# Recognition of a fungal dopa 4,5-dioxygenase by a helical minibinder

The surface covered on this dopa 4,5-dioxygenase from Agaricomycetidae consisted mostly of loops, rich in proline and bordered by helices bearing charged side chains. An 83-residue minibinder of four helices lay across it. All structures and binding outcomes described here were computed, with no affinity measurements behind them.

Target sequence: MSVEALLTNFSKDMTGEEIQALVLQAKGASVSTPTTTTTTPGARSVAYDAFQAPILPSTNGFDFHIYHMQNIASEAKFARELHEKIIKEFPELRTYPLWEKPMGSHPTAMFEVDTFTPHQTGALFSWLVVNRGPCSVLVHPNTGNPLRDHTELATWIGKQWPLDTEILKSISA

Starting binder sequence: MVELDEEEKELLYQFLQFQIEWAKEYYGDNPPEDLEERVETMKAVAKKYGLPDPDEEDPPSEEELYKNPELWIRLGRIVNAVF

Each design mutated the parent sequence, meaning the best binder up to that point.

## E62L and F83I

Binder E62 formed a salt bridge with target K159, while binder F83 rested on target M69 and hydrogen-bonded through its backbone to Q70. Versus the parent sequence, the double mutant was predicted to bind worse. It had no reliable docked structure, and neither mutation could be blamed individually.

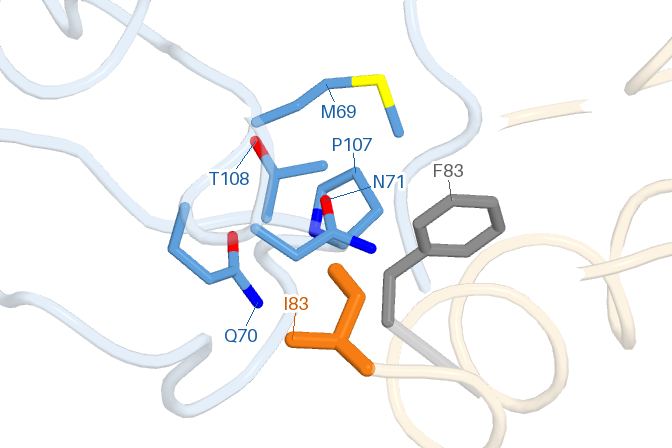
F83I overlaid on the parent pose near target M69, Q70 and N71, with the old side chain gray, the new one orange and target residues blue. Only one of the repeated predictions is pictured each time, with dashes for its possible hydrogen bonds; the discussion ignores those that don't recur across predictions.

## I73E

Binder I73, in helix 4, lay against target E166. The takeaway for I73E was that predicted binding improved, and the mutation was kept. The glutamate formed a salt bridge with target K169 and a hydrogen bond to the E166 backbone, which apparently outweighed repulsion from nearby D164 and E166.

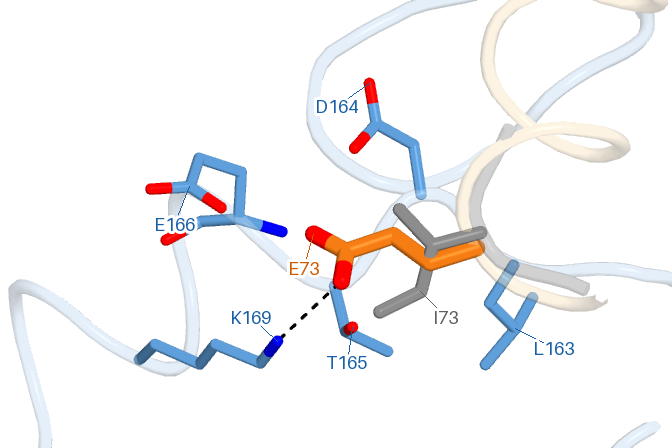
I73E beside target D164, E166 and K169.

## E37F and F83L

Binder E37 touched target I72 and hydrogen-bonded to the A73 and S74 backbone and the S74 side chain; binder F83 met target M69, Q70 and N71. Together, the mutations were expected to strongly disfavor complex formation. No dependable pose emerged, but phenylalanine's inability to make those hydrogen bonds may have contributed.

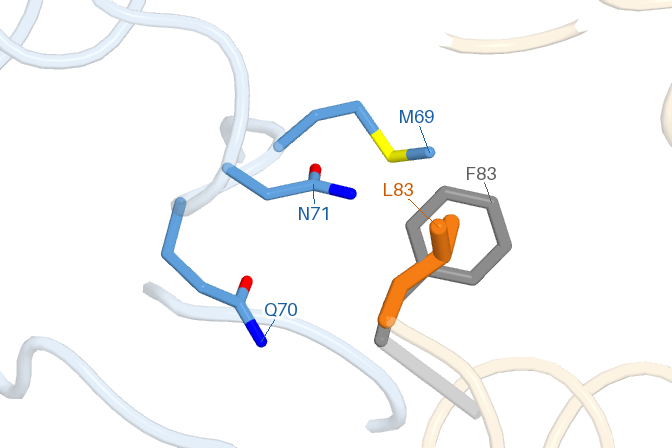
F83L overlaid on the parent pose near target M69, Q70 and N71.

## R38Y

Binder R38, in helix 2, leaned on target I72 and paired with E75. Of the two, parent and variant, the better predicted binder was by far the parent. Tyrosine could not keep the salt bridge, but its placement was too uncertain to establish a cause.

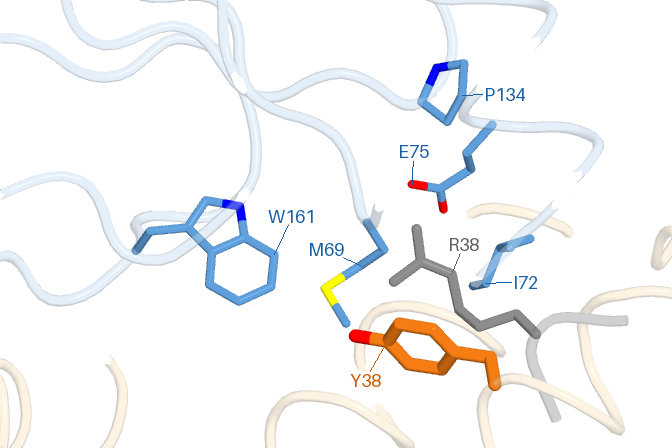
R38Y near target M69, I72 and E75.

## E37M

This design changed only binder E37, the hydrogen-bond partner of target A73 and S74. The prediction was sharply reduced binding, with no trustworthy pose. Methionine has similar reach but no carboxylate, suggesting that this helix end on the target needed a good hydrogen-bond acceptor.

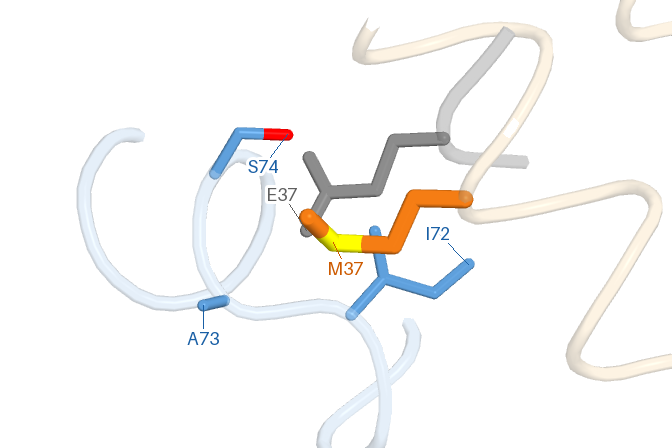
E37M beside target I72, A73 and S74.

## D34I

Binder D34, in helix 2, only grazed target S74. Relative to the parent sequence, D34I bound worse in the prediction. The variant could not be placed reliably, and so marginal an original contact did not explain the loss.

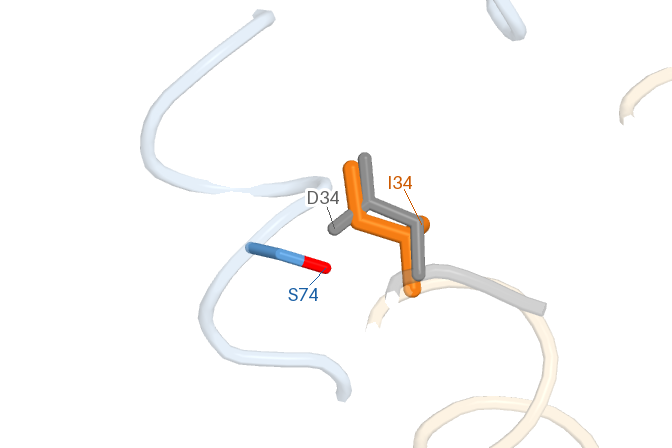
D34I beside target S74.

## E73K

This mutation reversed the charge of binder E73, which paired with target K169 close to D164 and E166. The upshot was that computed binding deteriorated greatly. Although the geometry was unresolved, facing K169 with a like charge probably cost more than the acidic neighbors could repay.

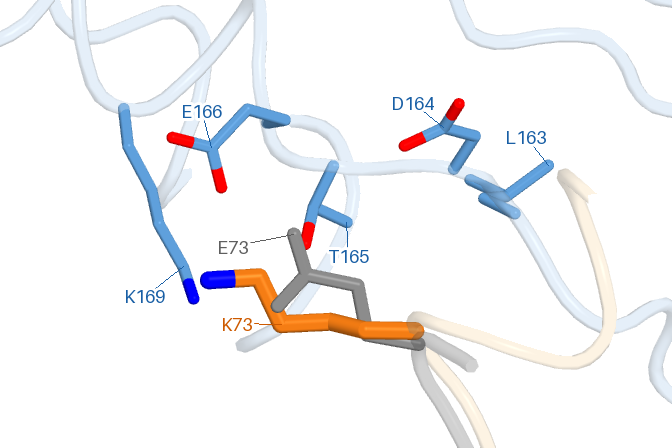
E73K overlaid on the parent pose near target D164, E166 and K169.

## G76R

Binder G76, in helix 4, lightly brushed target P107, P162 and L163. Arginine here was predicted to heavily disfavor complex formation. No credible complex resulted, plausibly because the helix approached these loops too closely to admit a long side chain.

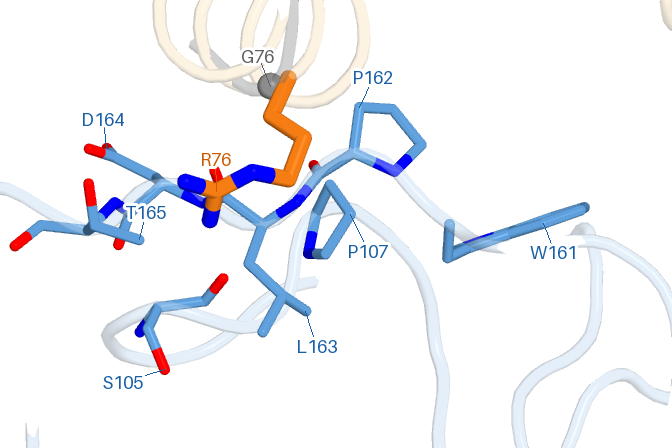
G76R overlaid on the parent pose among target P107, P162 and L163.

## R77K

Binder R77 lay along target D164 and formed a salt bridge with it. Between the parent sequence and the lysine variant, the calculation strongly preferred the parent. The variant's contacts were uncertain, but since charge was conserved, arginine's reach or flat guanidinium group may have mattered.

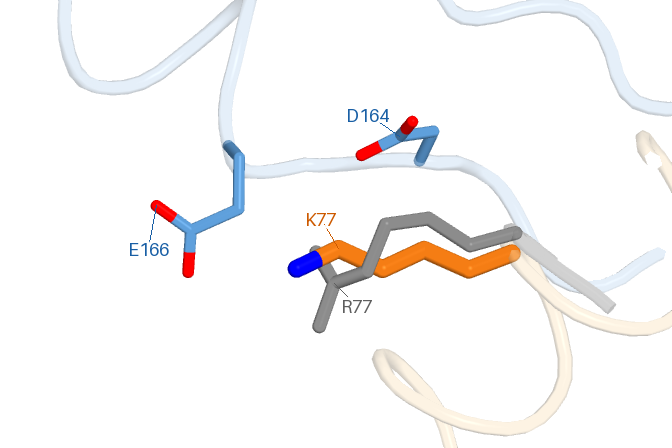
R77K near target D164 and E166.

## Y66E

Binder Y66, in helix 3, rested against target Q160. The predicted call for Y66E was essentially no effect on binding, and the parent was retained. Glutamate scarcely reached Q160, suggesting that the ring's contact had contributed little.

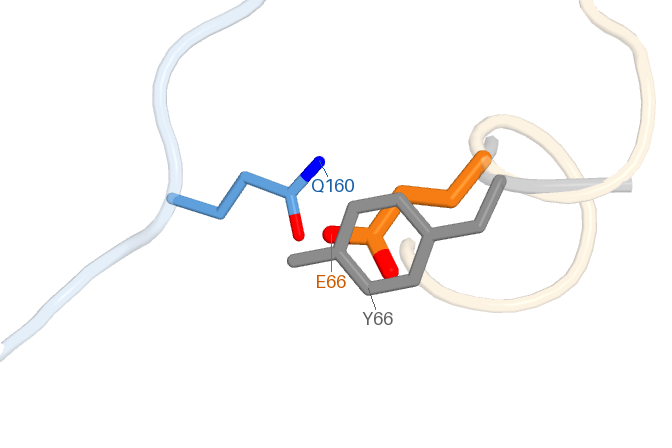
Y66E beside target Q160.

## N80K

Binder N80, in helix 4, sat against target P102. Versus the parent sequence, N80K was predicted to bind far better, and it was carried forward. Lysine kept that contact, formed salt bridges with target E17 and D164, and hydrogen-bonded to the G104 backbone. Binder R77 meanwhile switched its salt bridge from target D164 to E166. The long cationic side chain probably satisfied an acidic site that asparagine could not.

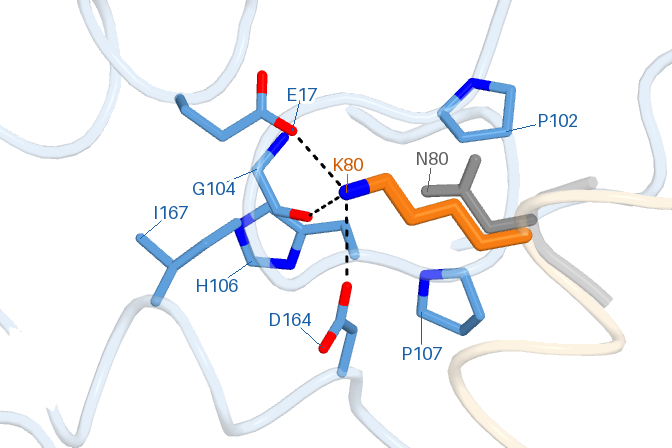
N80K among target E17, P102, G104 and D164.

## F15Y and F83Y

Hydroxyls were added to binder F15, which touched target W161, and binder F83, which met target M69 and Q70. In short, modelled binding deteriorated severely. No convincing pose was found; burying a hydroxyl without a partner may have been costly at either site.

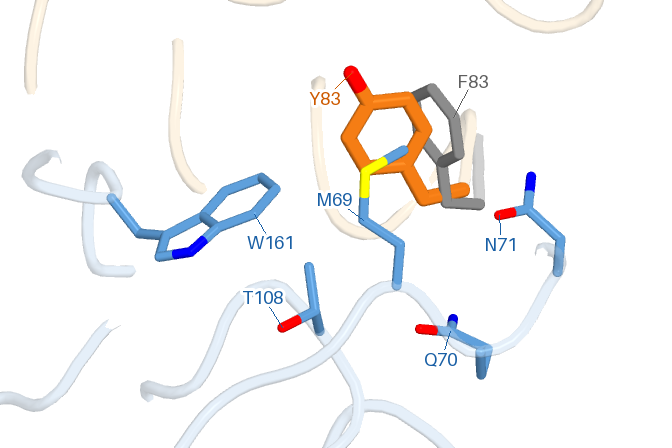
F83Y near target M69, Q70 and N71.

## D34I in the K80 background

Binder D34, still at the fringe of target S74, was again replaced by isoleucine. The mutation was expected to leave complex formation about unchanged and was not kept. Isoleucine also just skimmed S74, while binder Q19 gained contact with target W161. Perhaps the K80 interface better tolerated a peripheral change.

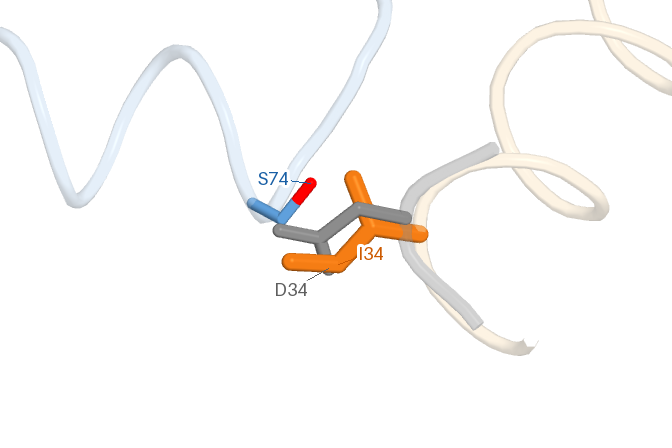
D34I next to target S74.

## E37Y

Tyrosine replaced binder E37, which still engaged target I72, A73 and S74. Of the two sequences, the parent was much the better predicted binder. The variant lacked a reliable pose; a bulky phenol presumably could not reproduce the carboxylate's hydrogen bonds.

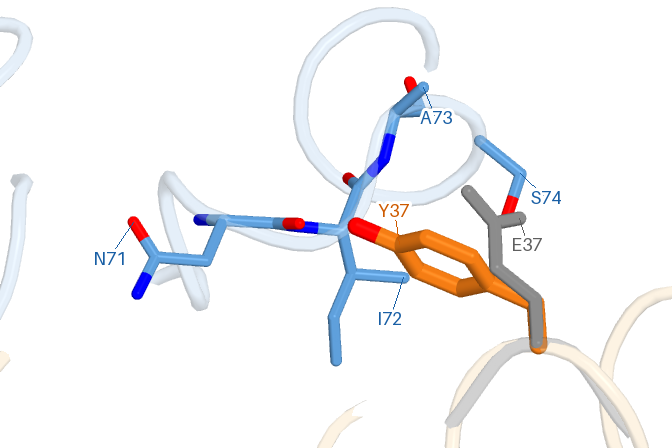
E37Y overlaid on the parent pose near target I72, A73 and S74.

## D34E and F83N

Binder D34 hardly reached target S74, and binder F83 contacted target M69 and Q70. The pair of mutations did little to predicted binding and was not adopted. Binder E34 settled against S74. Binder N83 lost M69 but kept the backbone bond to Q70, touched target P102 and hydrogen-bonded to the P107 backbone. Gains and losses may have cancelled.

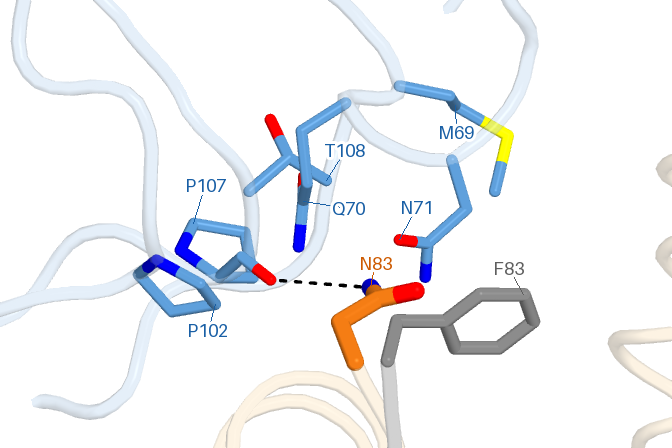
F83N among target M69, Q70, P102 and P107.

## R38Y and L75M

Binder R38 touched target M69 and I72 and paired with E75; binder L75 rested on target P162. Compared with the parent sequence, this design was predicted to bind better, and both mutations were kept. Binder Y38 lay against M69, I72 and E75 without the salt bridge, and M75 stayed on P162. In binder helix 1, F15 shifted from target W161 to P162, Q19 met target W161, and Y26 lost its hydrogen bond to target G133.

R38Y alone had fared much worse in an earlier parent. The difference could have come from M75, from K80, or from both, so neither new mutation could take sole credit.

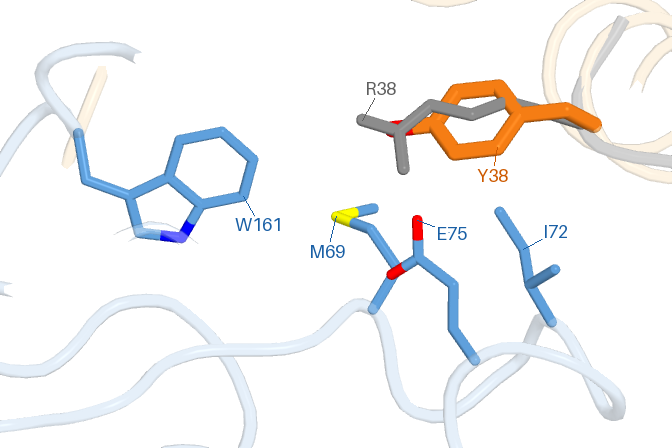
R38Y against target M69, I72 and E75.

## W22Q

Binder W22, in helix 1, covered target P134 and K159. The conclusion for W22Q was that predicted binding deteriorated greatly. Glutamine kept K159 but lost P134, suggesting that the broad indole's contact with the proline ring was important.

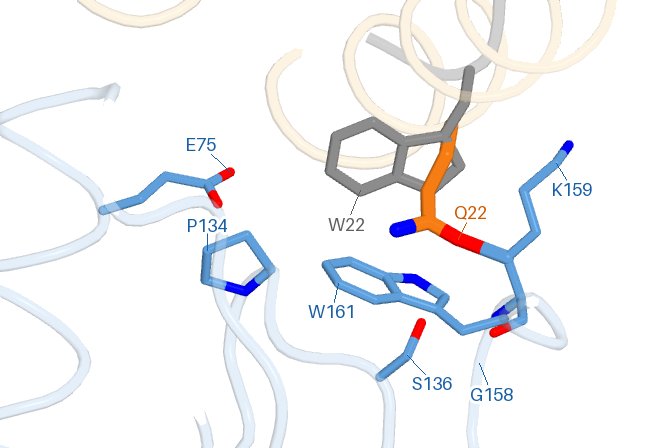
W22Q near target P134 and K159.

## The resulting binder

The best design carried R38Y, I73E, L75M and N80K. It was predicted to bind far better than the starting sequence, with a confidently modelled interface.

Final binder sequence: MVELDEEEKELLYQFLQFQIEWAKEYYGDNPPEDLEEYVETMKAVAKKYGLPDPDEEDPPSEEELYKNPELWERMGRIVKAVF

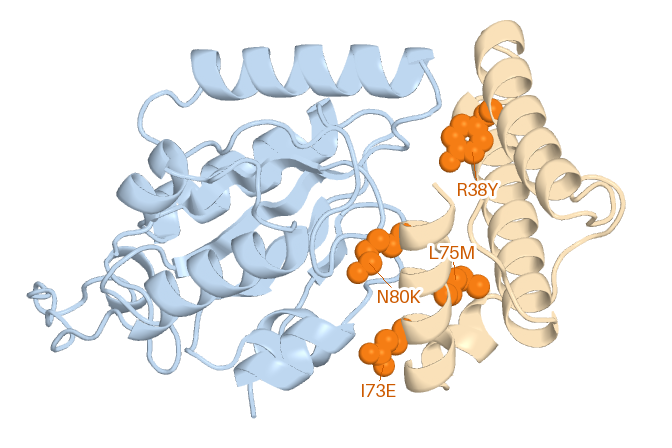
The final complex, with the target pale blue, the binder pale orange and the mutated side chains as orange spheres.

## What the target asked of a binder

The predictions favored precisely placed charges: lysine at binder position 80 for target E17 and D164, glutamate at 73 for target K169, glutamate at 37 for hydrogen bonds to target A73 and S74, and arginine at 77 beside target D164. They also favored tryptophan at binder position 22 over target P134. Binder Y38 and M75 were favored as a pair, in the presence of K80.

Binder positions 34 and 66 appeared less demanding, although 34 depended on context, and position 83 was never varied alone. The predictions argued against hydrophobic or aromatic residues at 37, lysine at 73 or 77, glutamine at 22, tyrosines at 15 and 83 together, and a bulky replacement such as arginine for G76.